Interviewer: The target is a DUF3846 domain-containing protein from Bifidobacterium pseudolongum: MKTLTYHADTHTTIINECDEDNALARLQHEVGGYVEHVDASPLGIDGLDIWVNDMGAADGLPYAFSLPHSGGRVDLFGNVVFTRCDEYGDTIGLTDSDIKALEAKLHAA

The starting nanobody, numbered sequentially along its chain, is: QVQLVESGGGSVQAGGSLRLSCAASGYTVSTRPMGWFRQAPGKEREGVAALFPRFGATYYADSVKGRFTVSLDNAKNTVYLQMNSLKPEDTALYYCAAKERDSSPFFDPDRYAYWGQGTQVTVSA

Here is the predicted structure of the unmutated complex.
């Protein structure tokens, strides 16, 4: 399965590939700790999930970017990993179209 | 509103088995992380098992590995803890717990926001 990591320190994206059975371990490695879900709906791409370090702000990880949400914004810290969610709620890989759309949105900022 | 109700506790002799249930409402067990904890008299609450369903991931304390198994029933919005080869040291009040955020199911009780009332498990020698 394919995932995309936005690197907060370099402002670059990197495509990663892993087995589905290792997805959680890969995501935890990419963020440098335990993961926390962030609502991806402000990006306008249905079925995406965002994962960040669950202690990123508290541990002083670099600011990545912000997303608009009801009543304000959510600031993201550290590496930001993107995956897809299927109709059953399971984590699956991004399509090549997803990666293209994400890179366009992340670099347009 | 998140509500968790444990059931299936009881008394068994050592070597016996029990299956605990955690019925959830206001919390989708098919995708959201869940933890099982226990507390024996005079001891601190400790993690027993956890699952992160959207990754198919399960976690077990070393003391229960190979004896306990977590599972879920999406249709009933219920998580189970199958406990086999029970020992007197497994005697405790067992809780299921849910998180405020959708995050890795760590065995730190302070990271869990919602708790059931607990169900007693007593294992006789």
């Amino acid at each position: 399965m394919k995932t995309l990591t936005y690197h907060a320190d370099t402002h670059t994206t990197i495509i990663n590939e892993c087995d589905e059975d290792n997805a959680l371990a890969r995501l935890q490695h990419e963020v440098g700790g335990y993961v926390e879900h962030v609502d991806a709906s402000p990006l306008g791409i249905d079925g995406l999930d965002i994962w960040v370090n669950d202690m990123g702000a508290a541990d002083g990880l670099p600011y990545a970017f912000s997303l608009p949400h009801s009543g304000g914004r959510v600031d993201l810290f550290g590496n930001v990993v993107f995956t897809r969610c299927d109709e059953y709620g399971d984590t699956i890989g991004l399509t090549d179209s997803d990666i293209k759309a994400l890179e366009a949105k992340l670099h347009a900022a | 509103q998140v509500q968790l109700v444990e059931s299936g506790g009881g008394s068994v002799q050592a070597g016996g088995s029990l299956r605990l249930s955690c019925a959830a409402s206001g919390y989708t067990v098919s995708t959201r992380p869940m933890g099982w904890f226990r507390q024996a008299p005079g001891k601190e609450r400790e993690g027993v098992a956890a699952l992160f369903p959207r990754f198919g991931a399960t976690y077990y304390a070393d003391s229960v590995k190979g004896r306990f198994t977590v599972s879920l029933d999406n249709a009933k919005n219920t998580v189970y803890l199958q406990m086999n080869s029970l020992k007197p040291e497994d005697t405790a009040l067992y809780y299921c717990a849910a998180k405020e955020r959708d995050s890795s199911p760590f065995f730190d009780p302070d990271r869990y926001a919602y708790w059931g009332q607990g169900t007693q498990v007593t294992v006789s020698a």

Where do they meet?

Designer: The binder's CDR2 lies against the target's helical Ala23, Leu24 and Leu27 and strand residues Trp51 and Thr91. CDR3 follows the target's Tyr34 to His37 and reaches its Asp54. All structures and binding effects here are computed, not measured.

Interviewer: The first round changes the binder's Phe55 to Met, Asp102 to Tyr and Ser103 to Ala. What happens?

Designer: Predicted affinity falls sharply. Phe55 originally packs against the target's Ala23, Leu24, Leu27, Trp51 and Thr91, Asp102 against its His37, and Ser103 against its Glu36. The variant has no reliable placement, so its contacts are unknown.

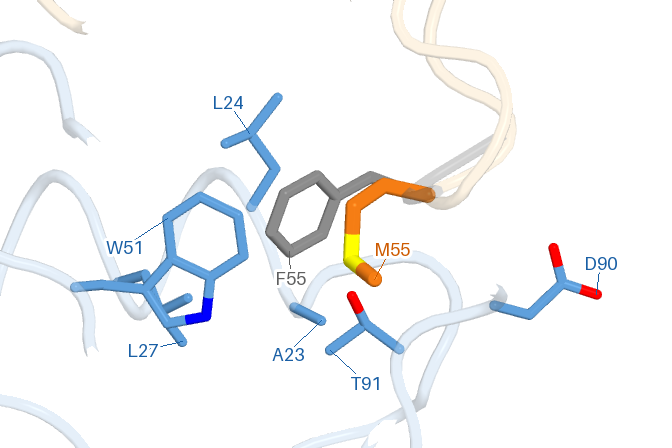
Phe55 to Met on the earlier pose, near target Leu24, Leu27 and Trp51, with the old side chain gray, the new orange and the target blue. Throughout, dashed lines are the polar contacts of just the one model drawn; a bond that most other predictions lack is treated as absent in the text.

Interviewer: And Phe55 to Leu with Asp102 to Trp?

Designer: That is predicted to be very damaging, with no dependable pose. Leucine may underfill the phenyl ring's hydrophobic patch, or tryptophan may crowd the target's His37.

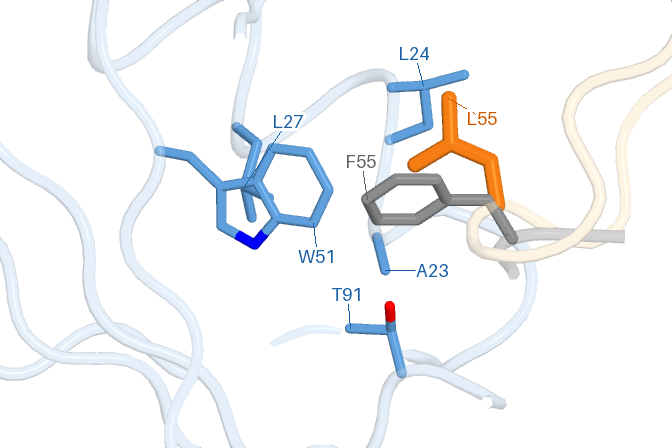
Phe55 to Leu on the earlier pose, near target Leu24 and Trp51.

Interviewer: What about Phe52 to Leu, Arg54 to Tyr and Ser104 to Phe?

Designer: They are expected to reduce affinity greatly, and docking becomes uncertain. In the starting design, Phe52 contacts the target's Leu24 and Trp51, Arg54 salt-bridges its Asp49, and Ser104 hydrogen-bonds to its Gln28 and Val35. Any of these could suffer.

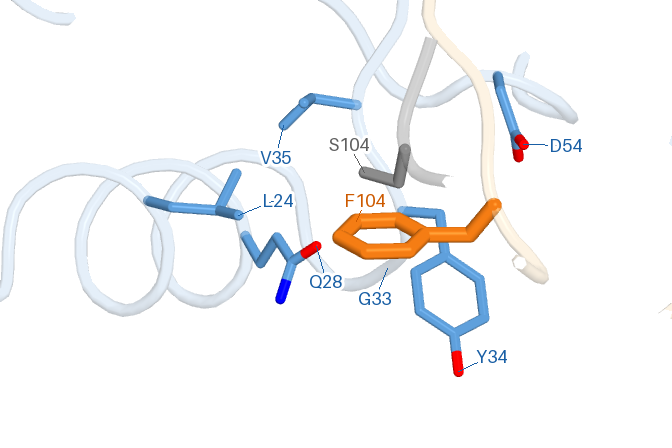
Ser104 to Phe on the earlier pose, near target Gln28, Tyr34 and Val35.

Interviewer: Phe55 to Tyr with Tyr59 to Val?

Designer: The pair is predicted to bind far more weakly, without a convincing pose. Tyr59 only grazes the target's Leu24 and Gln28, so I suspect the hydroxyl added at 55, in largely nonpolar surroundings.

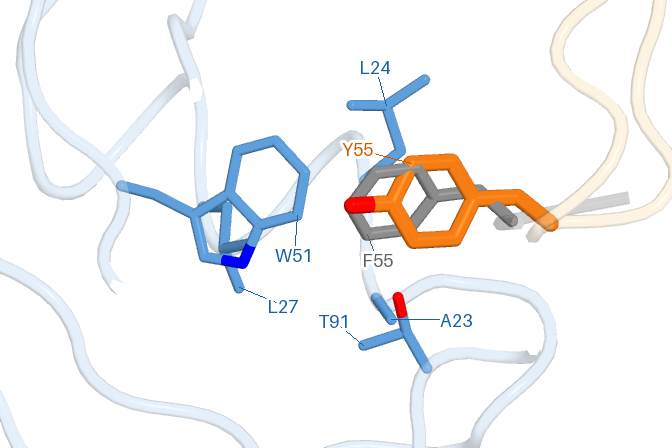
Phe55 to Tyr on the earlier pose, near target Ala23, Leu24 and Leu27.

Interviewer: Thr31 to Arg, in CDR1, with Asp102 to Pro?

Designer: Predicted affinity drops steeply, and the placement is unclear. Arginine may be too large where Thr31 meets the target's Gly89. Proline, rigid and lacking an amide hydrogen, could upset the backbone hydrogen bond to the target's His37.

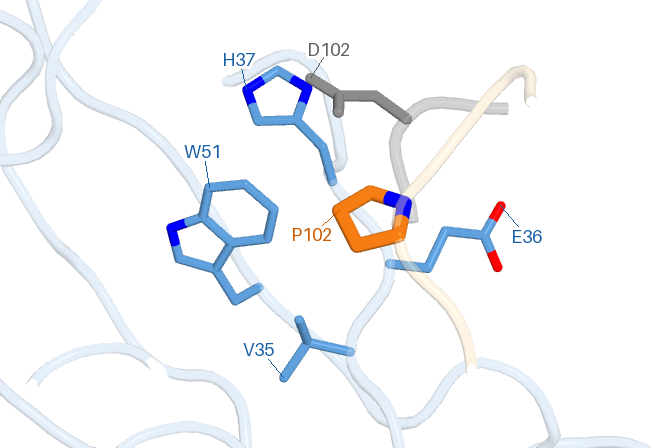
Asp102 to Pro on the earlier pose, near target Glu36 and His37.

Interviewer: Suppose Ser103 to Asn joins Thr31 to Arg and Asp102 to Pro.

Designer: This too is predicted to be severely damaging. A larger polar residue where serine meets the target's Glu36 recovers no trustworthy pose.

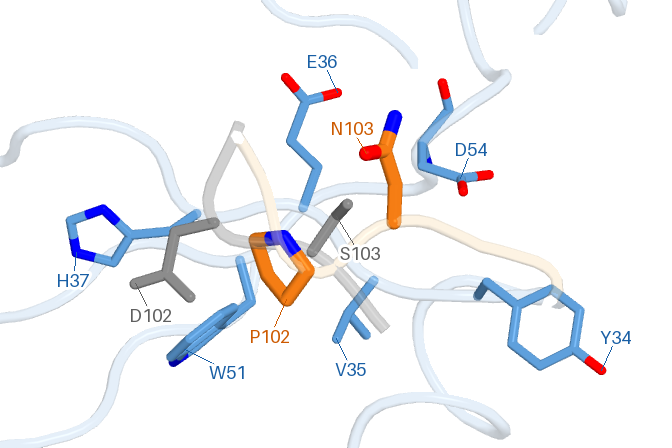
Asp102 to Pro and Ser103 to Asn on the earlier pose, near target Glu36 and His37.

Interviewer: How about Arg101 to Lys, Asp102 to Ser and Phe106 to Asp?

Designer: These are expected to enhance affinity, and the variant becomes the current lead. Lys101 keeps the salt bridge to the target's Glu36. Ser102 keeps the backbone bond to its His37 but loses the packing, and Asp106 contacts its Tyr34, as phenylalanine did. The binder's Arg54 adds a hydrogen bond to the target's Thr91. This round alone cannot separate the substitutions.

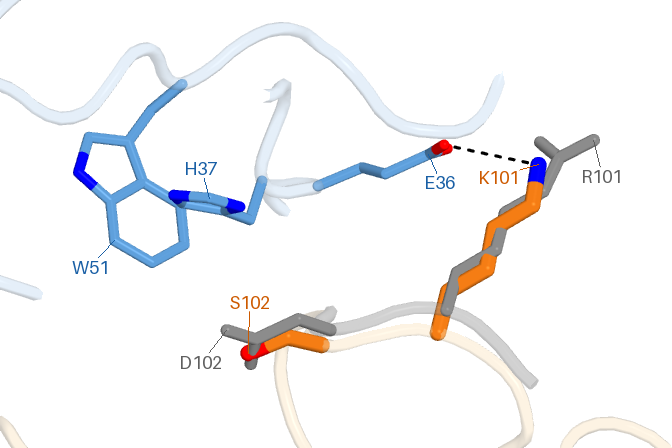
Arg101 to Lys and Asp102 to Ser, near target Glu36 and His37.

Interviewer: From there, Pro53 to Ser, Ser102 to Thr and Ser103 to Asp?

Designer: They are predicted to be tolerated, without gain, so the current lead stays. Position 53 still just brushes the target's Asp90. Thr102 adds packing against the target's His37 and Trp51, while Asp103 stays on its Glu36 but nears its like-charged Asp54. Those effects may cancel.

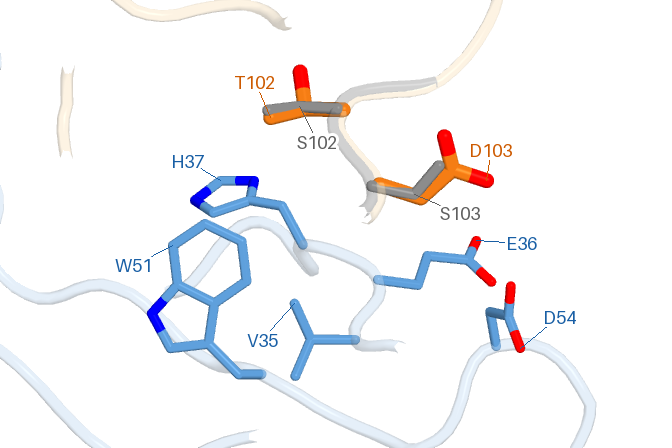
Ser102 to Thr and Ser103 to Asp, near target His37, Trp51 and Asp54.

Interviewer: Phe52 to Lys, Arg54 to Tyr and Ser104 to Thr?

Designer: Much weaker binding is predicted, with no settled pose. Lysine brings charge where Phe52 meets the target's Leu24 and Trp51, tyrosine cannot salt-bridge its Asp49, and threonine's methyl might crowd its Val35.

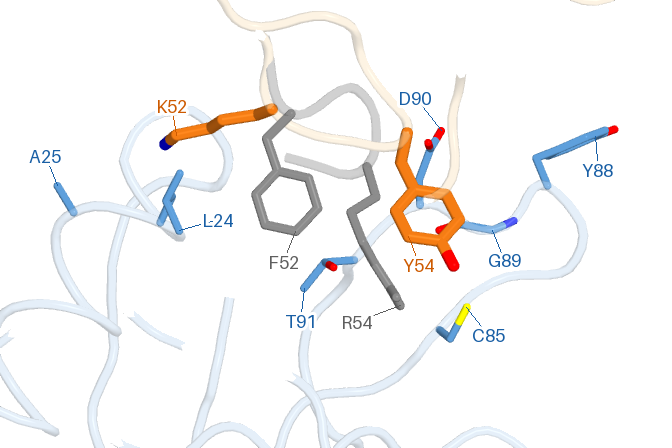
Phe52 to Lys and Arg54 to Tyr on the earlier pose, near target Leu24 and Thr91.

Interviewer: Pro53 to Lys with Ser104 to Gly?

Designer: Predicted affinity falls. Lys53 gains a salt bridge to the target's Asp90, but Gly104 keeps only the backbone pairing with its Val35, losing Gln28 and Tyr34. The binder's Pro105 now touches the target's Leu24, while Thr31 loses its contact and Arg54 a hydrogen bond. The losses apparently outweigh the gains.

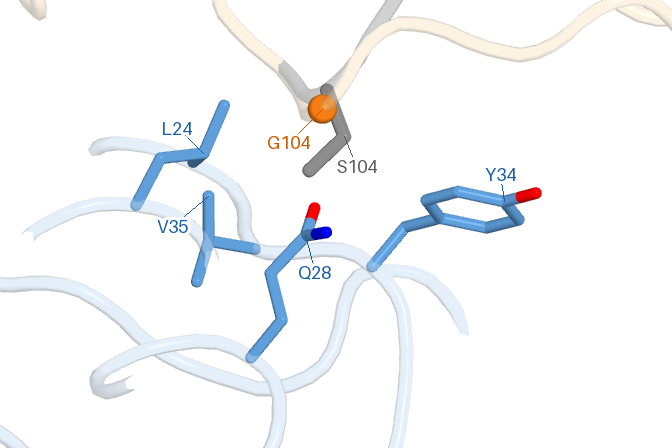
Ser104 to Gly, near target Gln28, Tyr34 and Val35.

Interviewer: Lys101 to Tyr with Ser104 to Leu?

Designer: This is expected to reduce affinity sharply, and no clear pose emerges. Tyrosine lacks the charge that pairs with the target's Glu36, and leucine the hydroxyl suited to its Gln28.

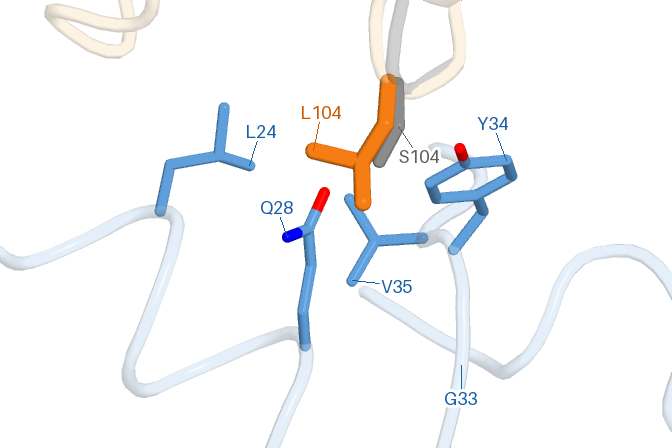
Ser104 to Leu on the earlier pose, near target Gln28 and Val35.

Interviewer: Phe52 to Met, Asp106 to Val and Arg111 to His?

Designer: The combination is predicted to be highly damaging, its placement unresolved. It removes a ring from beside the target's Trp51 and alters the residue touching its Tyr34. Mostly neutral histidine is also a poor substitute in Arg111's salt bridge to the target's Asp54.

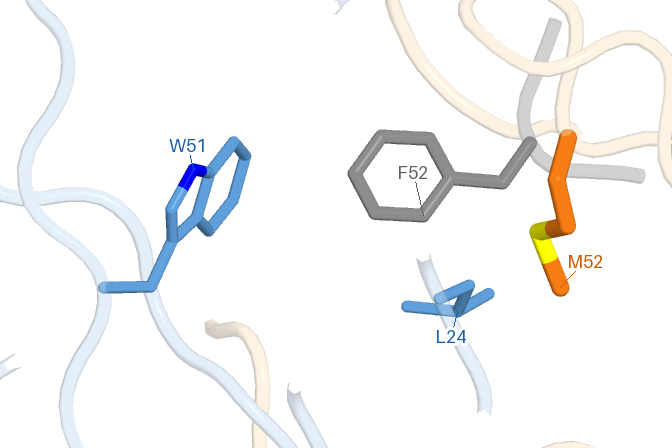
Phe52 to Met on the earlier pose, near target Leu24 and Trp51.

Interviewer: Lys101 to Arg with Ser103 to Tyr?

Designer: Predicted affinity falls a long way. Arg101 keeps the bridge to the target's Glu36, but Tyr103 leaves that residue for Val35 and Trp51. The pose shifts, and the binder's Phe52 loses Trp51. Despite some new contacts, tyrosine's bulk seems to displace the binder.

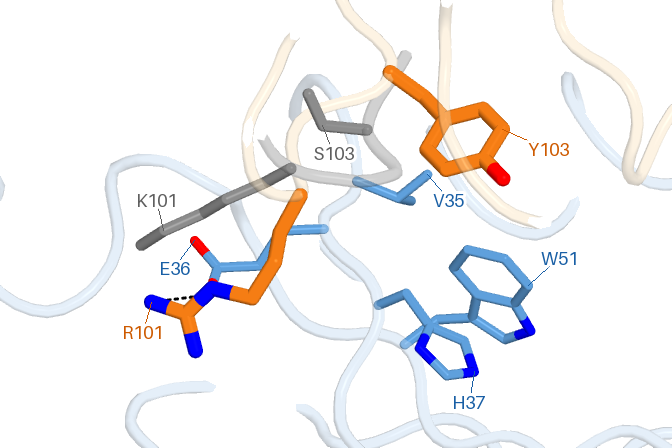
Ser103 to Tyr and Lys101 to Arg, near target Val35, Glu36 and Trp51.

Interviewer: Phe52 to Arg with Lys101 to Arg?

Designer: It is predicted to bind much more weakly, with no credible pose. The starting design accommodates Arg101, so the likelier cause is charge against the target's Leu24 and Trp51.

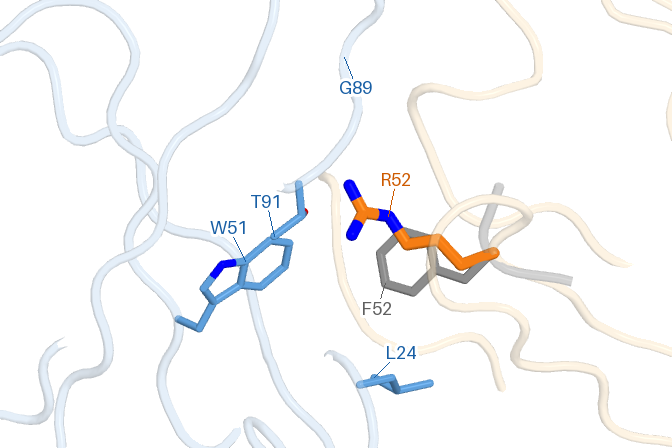
Phe52 to Arg, near target Leu24 and Trp51.

Interviewer: Lys101 to Arg with Ser102 to Asp?

Designer: This is predicted to bind more tightly and becomes the current lead. Arg101 retains the target's Glu36 and also hydrogen-bonds to its Asp54 backbone, plausibly through the broader guanidinium group. Asp102 regains packing on its His37. The binder's Phe52, Arg54 and Arg111 add contacts with the target's Val35, His37 and Tyr34 respectively, though Arg54 loses its extra bond to Thr91.

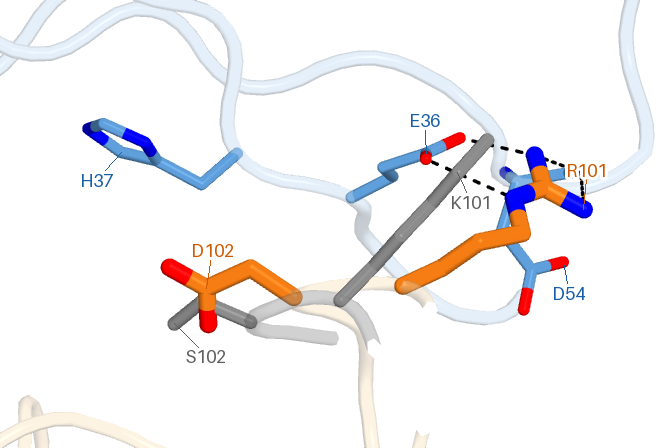
Lys101 to Arg and Ser102 to Asp, near target Glu36, His37 and Asp54.

Interviewer: Next, Pro53 to His with Arg111 to Leu?

Designer: A large fall in affinity is predicted. His53 hydrogen-bonds to the target's Asp90, but Leu111 holds neither its Tyr34 nor its Asp54, and the binder's Arg101 loses packing on Glu36. The missing salt bridge probably matters.

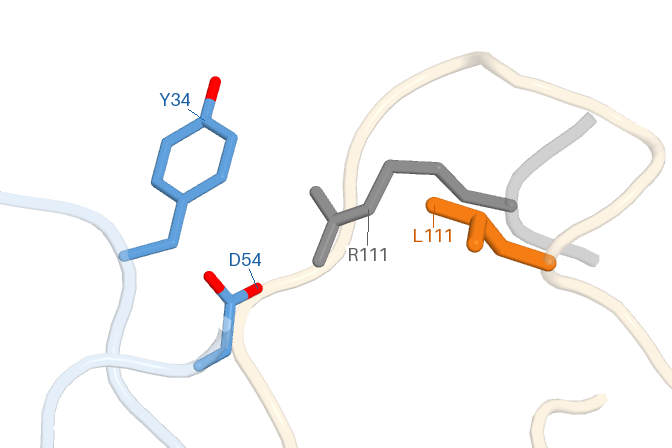
Arg111 to Leu, near target Tyr34 and Asp54.

Interviewer: Phe55 to Tyr with Ser104 to Tyr?

Designer: That is expected to reduce affinity heavily, leaving the pose undetermined. A hydroxyl may again disturb the hydrophobic patch, and a ring may not fit where serine meets the target's Gln28 and Val35.

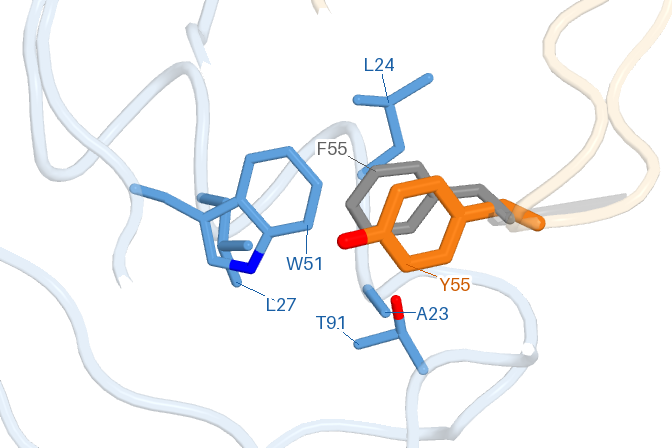
Phe55 to Tyr on the earlier pose, near target Leu24, Leu27 and Trp51.

Interviewer: Phe55 to Ile with Ser104 to Met?

Designer: They are predicted to be very damaging. Ile55 keeps only the target's Leu24 and Trp51, suggesting it cannot span the patch. Met104 touches the target's Leu24 and Tyr34 and keeps the Val35 backbone pairing, but loses Gln28. The pose shifts, costing the binder's Phe52, Arg101 and Asp106 contacts.

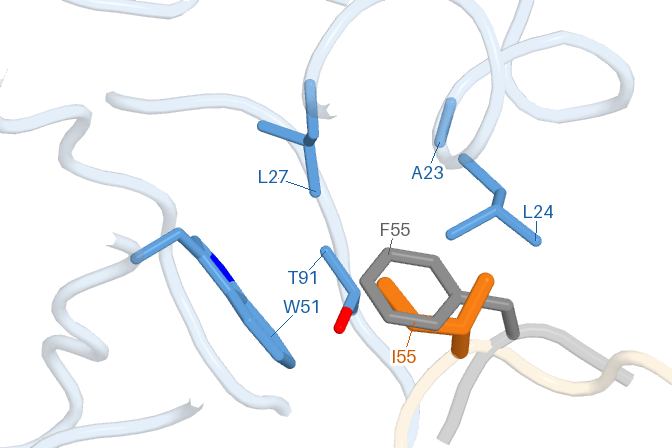
Phe55 to Ile, near target Ala23, Leu24, Leu27 and Trp51.

Interviewer: Which design comes out best?

Designer: The lead with Arg101 and Asp102 restored: QVQLVESGGGSVQAGGSLRLSCAASGYTVSTRPMGWFRQAPGKEREGVAALFPRFGATYYADSVKGRFTVSLDNAKNTVYLQMNSLKPEDTALYYCAAKERDSSPDFDPDRYAYWGQGTQVTVSA

It differs from the start only by Phe106 to Asp, which isolates that substitution as the source of a large predicted gain. Both residues touch the target's Tyr34, so that contact does not explain it. The modelled interface is only moderately confident.

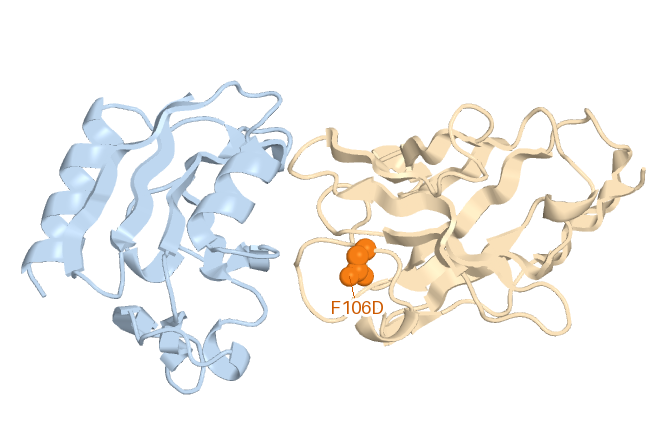
The final complex, target pale blue and binder pale orange, with Phe106 to Asp as orange spheres.

Interviewer: So what does this target want?

Designer: The predictions favor phenylalanines at binder positions 52 and 55 over the target's Leu24 and Trp51, and Arg54 against its Trp51 and Thr91. In CDR3 they favor Arg101 and Arg111 facing the target's Glu36 and Asp54, Asp102 and Ser104 pairing with its strand backbone, a small residue at 103, and Asp106.

They argue against replacing either phenylalanine or Ser104, putting proline or bulky rings at 102, or removing those positive charges. Because those substitutions come in combinations, each individual warning is an inference.